Nanobody design against cytochrome b-c1 complex subunit 7

The target is subunit 7 of the cytochrome b-c1 complex from Multicrustacea, a component of the mitochondrial respiratory chain.

Target sequence: MNSSLKLVTSSAFKQSVRGFKVPDSVRRWAFGVSGFNQYGLYRNDLMQETPEVVEALRRLPMPLQDERTFRIQRAMQLSLQKSILPKSEWVSFEENEEKGHYLDALLAEVKKEMEEKNSWAKKI

Starting nanobody (VHH): EVQVVESGGGLVQPGGSLRLSCAASGFTFSILRTLIGWYRQAPGNQHERVAIITSGGDTKYPDSVKGRFTISRDNAKNTGYLQMNSLKSEDTAVYYCATFRVHGPLGLSIYWGQGTQVTVSS

The predicted pose of the binder on its target:
């Protein structure tokens, strides 16, 4: 029942297939103009909570869930105060690349599982 | 247009109770799964987090209110609630309800209202 672990490995191989890669300079620029890092948010904090995202969040280890809740409630407080974090506390591009995509693997697994369920339901 | 309106504040004696409401319009809580937070500001102080409820129903409280305040939500009515019991003079503040909503890949909106005054005085 652990085919999801094989999918993570398979995904890494498929990402090495030739395709367009956005240059790092463009990705850094987009990150800098987005503004969410000034509120101390990570990229995956900005996921609309579809049924798939809700399920992926449920699977997230509790410490990471708690950290996400803290980041979101802090952003709400900053917004109420009409302020942002001090620049020394902003999320860097490097930190966001390392930690800010924390939901991607779980979300990919959930989406595949839900697609498989829908395929079975249509055949019945 | 999305709006958030707080209500239920007032004057109450120490030991009393109040129930604050946070009404939201322009979106539904049940579909978009929003985090709701209550914050307060006393004169001369910064805003303080009072209560958080996640879309999954998990709650968080600072020690100063734990056991006395209870946050809840009714997604069908687009309303959040803060039940405040055993009120103390140090709870006197303007109380704000805030919501965190994501729309689209990078669309972030945080909504809050004008606040409701709570005064605890003998």
């Amino acid at each position: 029942m652990n085919s999801s672990l094989k999918l993570v490995t398979s995904s890494a191989f498929k990402q090495s297939v030739r395709g367009f890669k956005v240059p790092d300079s463009v990705r850094r620029w987009a990150f800098g103009v987005s503004g969410f890092n000034q509120y101390g948010l990570y990229r995956n904090d900005l996921m609309q909570e579809t049924p798939e995202v809700v399920e992926a969040l449920r699977r997230l280890p509790m410490p990471l869930q708690d950290e996400r809740t803290f980041r979101i409630q802090r952003a709400m407080q900053l917004s109420l105060q009409k302020s942002i974090l001090p620049k020394s506390e902003w999320v860097s591009f490097e930190e966001n690349e390392e930690k800010g995509h924390y939901l991607d693997a779980l979300l990919a697994e959930v989406k595949k599982e839900m697609e498989e369920k829908n395929s079975w339901a249509k055949k019945i | 247009e999305v709006q958030v309106v707080e209500s239920g504040g007032g004057l109450v004696q120490p030991g009393g109770s109040l129930r604050l409401s946070c009404a939201a319009s322009g979106f539904t809580f049940s579909i978009l799964r929003t985090l709701i937070g209550w914050y307060r500001q006393a004169p001369g102080n910064q805003h303080e987090r009072v209560a958080i409820i996640t879309s999954g129903g998990d709650t968080k409280y600072p020690d100063s209110v734990k056991g006395r305040f209870t946050i809840s939500r009714d997604n069908a009515k687009n309303t959040g609630y803060l039940q405040m019991n055993s009120l103390k003079s140090e709870d006197t503040a303007v109380y704000y309800c805030a919501t965190f909503r994501v729309h689209g890949p990078l669309g972030l909106s945080i909504y809050w209202g004008q606040g409701t005054q709570v005064t605890v005085s003998s």

Numbering is sequential along each chain and follows no antibody scheme. The site centres on a target helix that presents Asp66, Thr69, Ile72, Gln73, Met76 and Leu80, beside a loop running from Leu46 to Glu49. All structures and binding outcomes here are computed predictions, with nothing measured. Each round makes one change to the template, the best design so far, and is compared with it.

Round 1. S55D, in CDR2, has a negative predicted effect. The binder's Ser55 hydrogen-bonds to target Glu49, whereas the aspartate variant cannot be placed reliably. Repulsion between two neighbouring carboxylates is a likely cause.

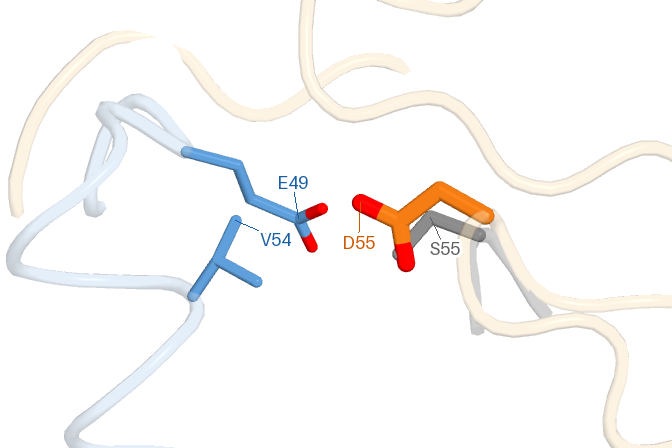
S55D laid onto the template's pose near target Glu49 and Val54, with the old side chain gray, the new one orange and target residues blue. Throughout, dashed lines are the polar contacts of just the one model drawn; some don't hold up in repeat predictions, and the text doesn't count them.

Round 2. With G37S, in CDR1, predicted binding is greatly reduced. Gly37 only grazes target Met76, and with serine the binding geometry becomes uncertain. There may be little room here for even a small side chain.

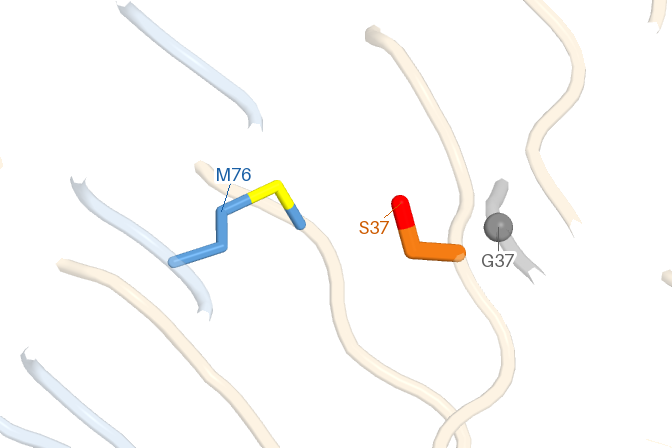
G37S beside target Met76.

Round 3. G37Y is predicted to destabilize the complex severely. Glycine's light contact with target Met76 gives way to no dependable arrangement, plausibly because an aromatic ring crowds the target helix.

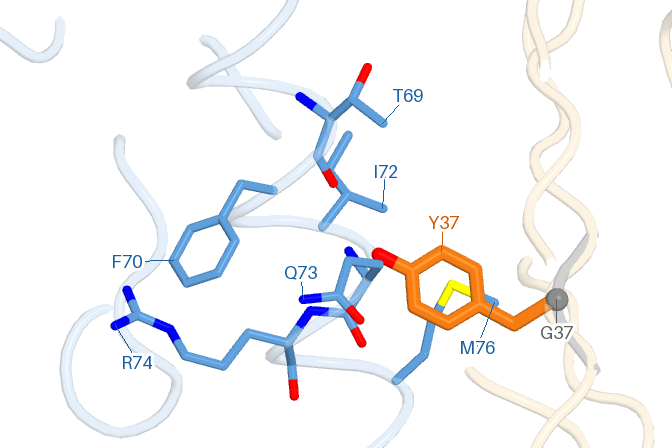
G37Y laid onto the template's pose, with target Thr69, Phe70, Ile72, Gln73, Arg74 and Met76.

Round 4. V102L, in CDR3, makes the modelled interaction much weaker. Val102 rests against target Leu46, Met47 and Gln48, while the leucine variant has no well-defined placement. Both side chains are hydrophobic, so the difficulty is probably leucine's extra length or different branching.

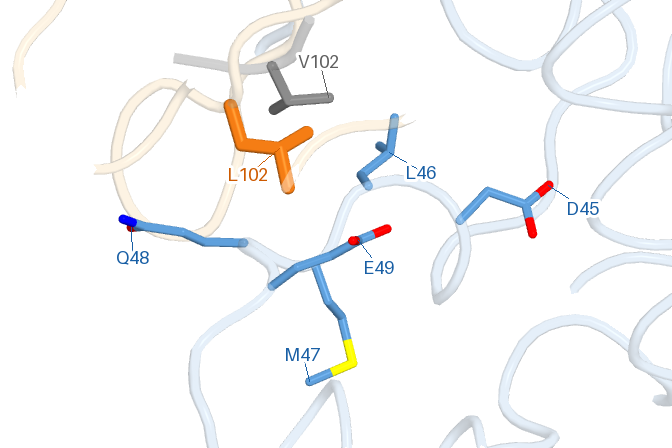
V102L with target residues Asp45 through Glu49.

Round 5. The modelled interface deteriorates with G37V. Valine might seem a good partner for target Met76, which glycine scarcely reaches, yet no convincing complex emerges. The setback is smaller than with serine or tyrosine, but again suggests limited space.

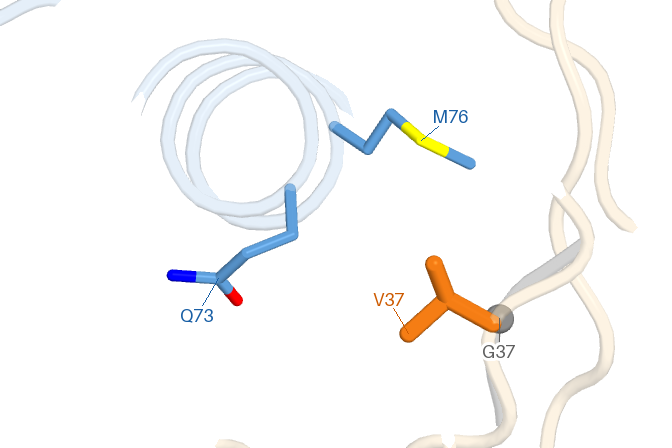
G37V near target Gln73 and Met76.

Round 6. R33N, in CDR1, leaves predicted binding essentially unchanged. Arg33 lies against target Val54, whereas asparagine just brushes Glu49. Elsewhere, binder Ile110, Trp112 and Gln114 gain contacts with target Leu5, Ser79 and Met1, respectively. These bring no net benefit, and the template keeps arginine.

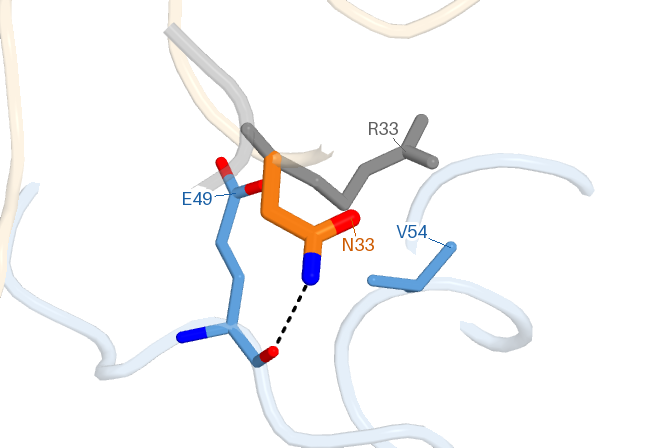
R33N with target Glu49 and Val54.

Round 7. L35M, in CDR1, improves predicted binding. Methionine keeps leucine's contacts with target Ile72 and Met76 and also reaches Thr69, while binder Trp112 picks up target Ser4 and Ser79. The longer, unbranched side chain may follow the helix surface more closely while remaining hydrophobic. This variant becomes the template.

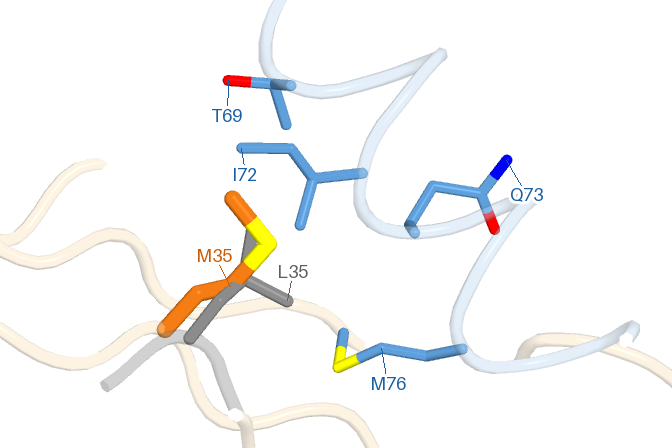
L35M with target Thr69, Ile72, Gln73 and Met76.

Round 8. The predicted effect of G37W is strongly negative. Where glycine sat at the edge of target Met76, tryptophan leaves the complex without a reliable structure. Small, large, polar and nonpolar replacements have all fared worse, suggesting that tight space or backbone geometry favors glycine.

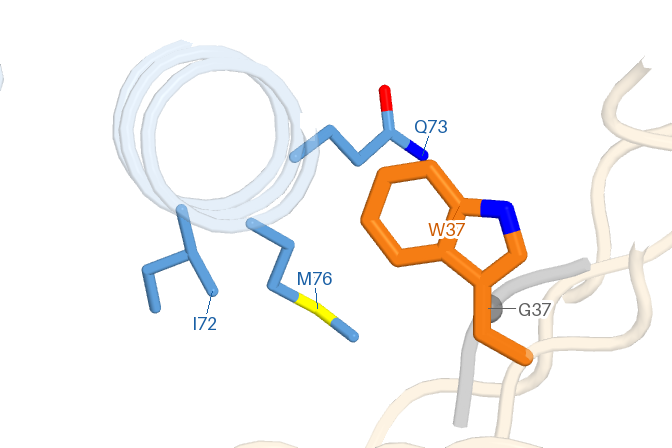
G37W near target Ile72, Gln73 and Met76.

Round 9. S55K weakens the modelled interaction. Lysine could in principle pair with target Glu49, but it lies against Val54 instead, and serine's hydrogen bond is lost. Binder Arg49 also loses its contact with target Gln73, and binder Lys60 its salt bridge to Asp66. With both charges disfavored, a short, neutral hydrogen-bond donor seems the better fit.

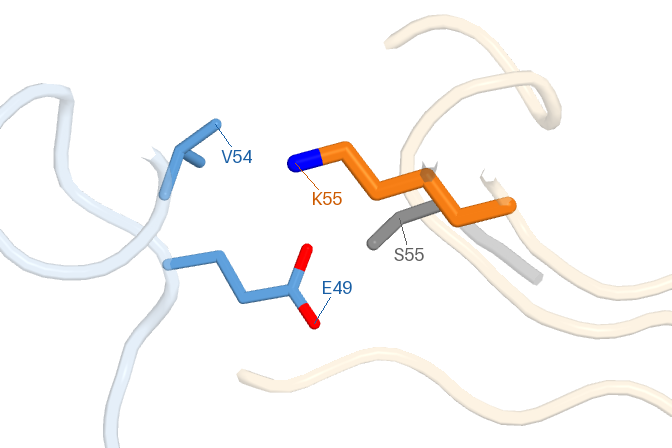
S55K with target Glu49 and Val54.

Round 10. I110D, in CDR3, sharply reduces predicted binding. Ile110 nestles against target Ala75, Met76 and Ser79, and the aspartate variant has no trustworthy orientation. Burying a charge on this largely nonpolar patch is probably costly.

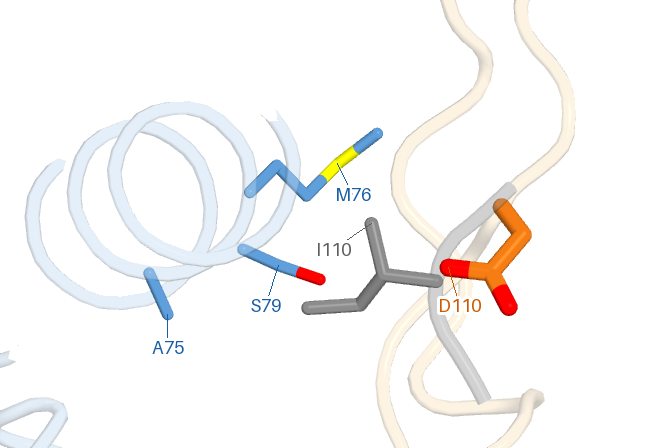
I110D beside target Ala75, Met76 and Ser79.

Round 11. K60N, in CDR2, is predicted to destabilize the complex substantially. Lys60 forms a salt bridge with target Asp66 and touches Thr69, while asparagine holds no consistent contact. The binder shifts, and its Trp112 loses target Ser4. The charge pair may therefore help orient the whole nanobody.

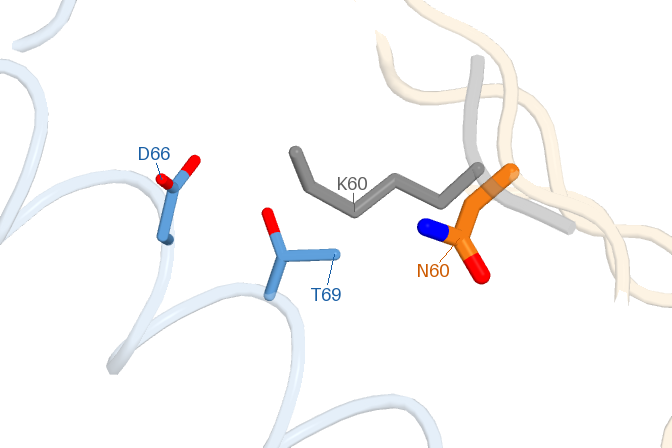
K60N with target Asp66 and Thr69.

Round 12. With K60T, the modelled interaction gets far weaker. Lysine's contacts with target Asp66 and Thr69 give way to an uncertain binding mode. Like asparagine, threonine lacks both the reach and the positive charge that this position appears to need.

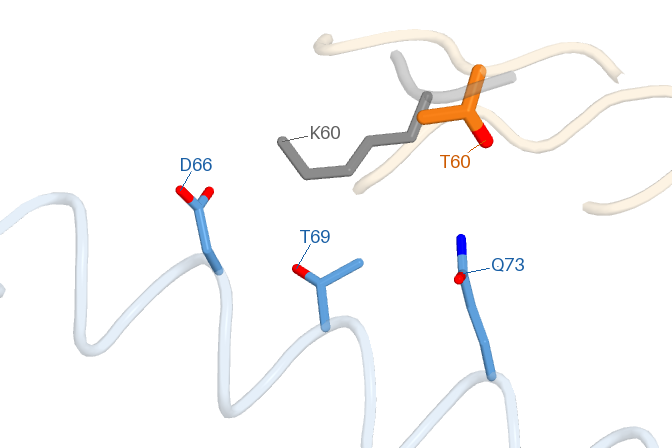
K60T with target Asp66, Thr69 and Gln73.

Round 13. The modelled interface deteriorates markedly with I110T, and the binder's position is no longer clear. Threonine keeps isoleucine's branching but is shorter and more polar, so it probably covers target Ala75, Met76 and Ser79 less well. Charge alone seems not to explain this position's sensitivity.

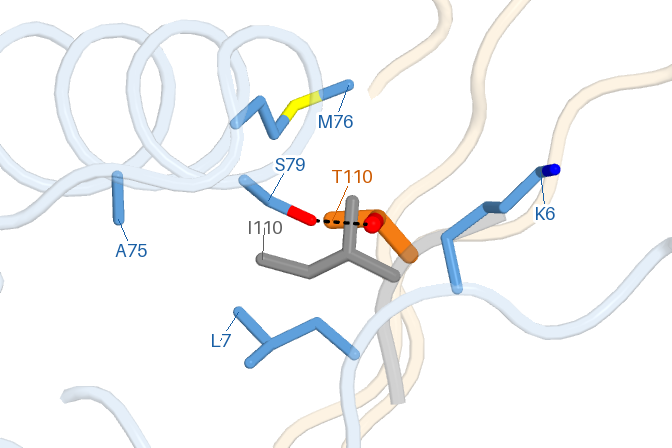
I110T with target Lys6, Leu7, Ala75, Met76 and Ser79.

Round 14. I110N has a large negative predicted effect. No credible arrangement replaces isoleucine's fit around target Met76. Together with aspartate and threonine, asparagine points to a need for hydrophobic bulk here.

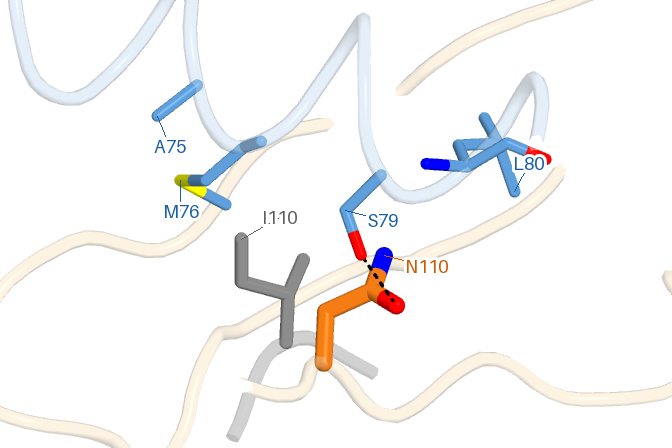
I110N with target Ala75, Met76, Ser79 and Leu80.

Round 15. R33S is predicted to stabilize the complex greatly. In the current template, Arg33 hydrogen-bonds to the backbone of target Glu49, whereas serine makes no persistent target contact. Binder Ile52 and Ala98 also lose their contacts with target Gln73 and Met76, respectively. These losses do not explain the gain, though a small residue might let CDR1 settle more comfortably. R33S joins L35M in the template.

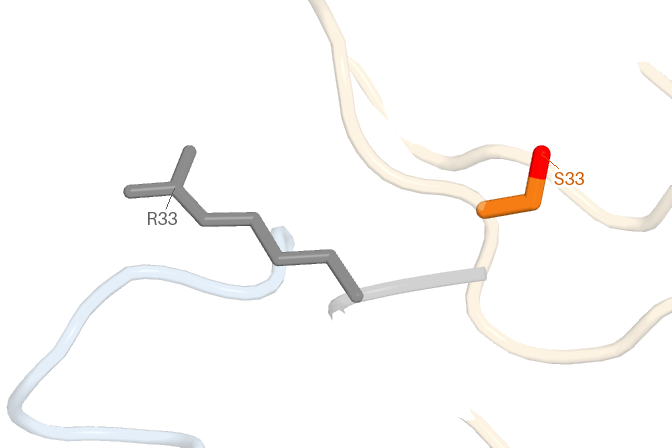
R33S, with the earlier binder laid onto the new pose and no target residue near enough to draw.

Round 16. V102Q makes predicted binding much weaker. Glutamine retains valine's contacts with target Leu46, Met47 and Gln48 and adds hydrogen bonds to the backbone of Asp45 and Met47. Binder Ile52 and Lys60 also gain contacts with target Gln73 and Thr69. The added contacts do not account for the decline. As with leucine, a longer side chain may fit poorly, and stripping water from the amide could add a further cost.

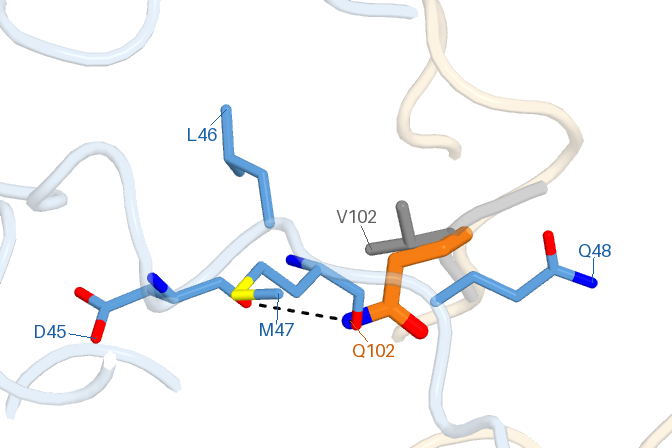
V102Q with target Asp45, Leu46, Met47 and Gln48.

Round 17. The predicted effect of L106F, in CDR3, is about neutral. Leu106 only skims target Leu7, Val8 and Thr9. Phenylalanine lies against Thr9 and Ser10, and its backbone hydrogen-bonds to Thr9. These contacts may be too peripheral to matter, and the template keeps leucine.

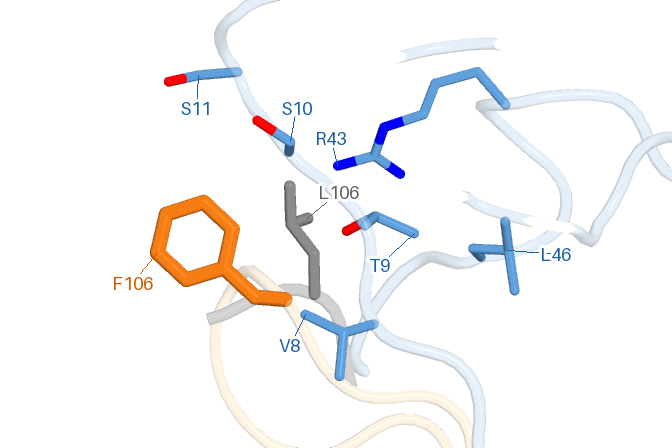
L106F with target Val8, Thr9, Ser10, Ser11, Arg43 and Leu46.

Round 18. Predicted binding is about unchanged with L106Y. In place of leucine's glancing contacts, tyrosine makes the same backbone hydrogen bonds as phenylalanine and extends along target Thr9, Ser10 and Ser11. An aromatic ring seems to gain little from this polar stretch, and the change is not carried forward.

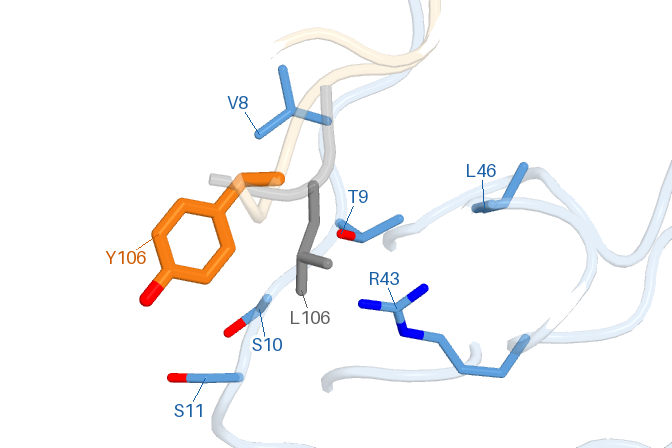
L106Y with target Val8, Thr9, Ser10, Ser11, Arg43 and Leu46.

The best design overall carries L35M and R33S. Its predicted binding is greatly improved over the start, and its interface is modelled with confidence.

Final sequence: EVQVVESGGGLVQPGGSLRLSCAASGFTFSILSTMIGWYRQAPGNQHERVAIITSGGDTKYPDSVKGRFTISRDNAKNTGYLQMNSLKSEDTAVYYCATFRVHGPLGLSIYWGQGTQVTVSS

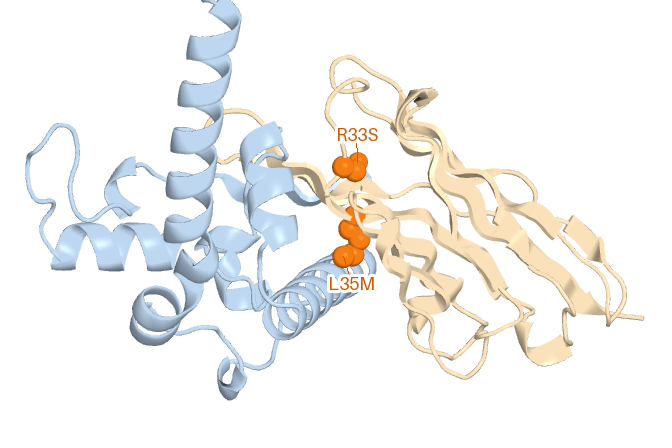
The whole final complex, with the target pale blue, the binder pale orange and the side chains changed by R33S and L35M as orange spheres.

The predictions favor a binder that covers the target helix with well-fitted hydrophobic side chains. Binder Met35 spans target Thr69, Ile72, Gln73 and Met76, binder Phe100 bridges Ile72 and Met76 to Leu41 and Leu46, and binder Ile110 meets Leu5, Met76 and Ser79. Framework residues Tyr39, His47, Tyr96 and Trp112 surround target Leu80. The backbones of binder Leu108, Ile110 and Trp112 also pair with target Leu7, Leu5 and Ser3. Among these binder positions only 35 and 110 are varied, so the roles of the others rest on the modelled structure alone.

Around that core, the predictions favor a long, positive Lys60 for target Asp66, a small, neutral Ser55 for target Glu49, and a compact Val102 against the target loop. Serine is preferred to arginine at binder position 33, at least alongside Met35, while position 106 accepts leucine, phenylalanine or tyrosine about equally. The binder changes to avoid are adding a side chain at 37, placing a charge at 55, trading Lys60 for a short neutral residue, lengthening 102 and making 110 polar.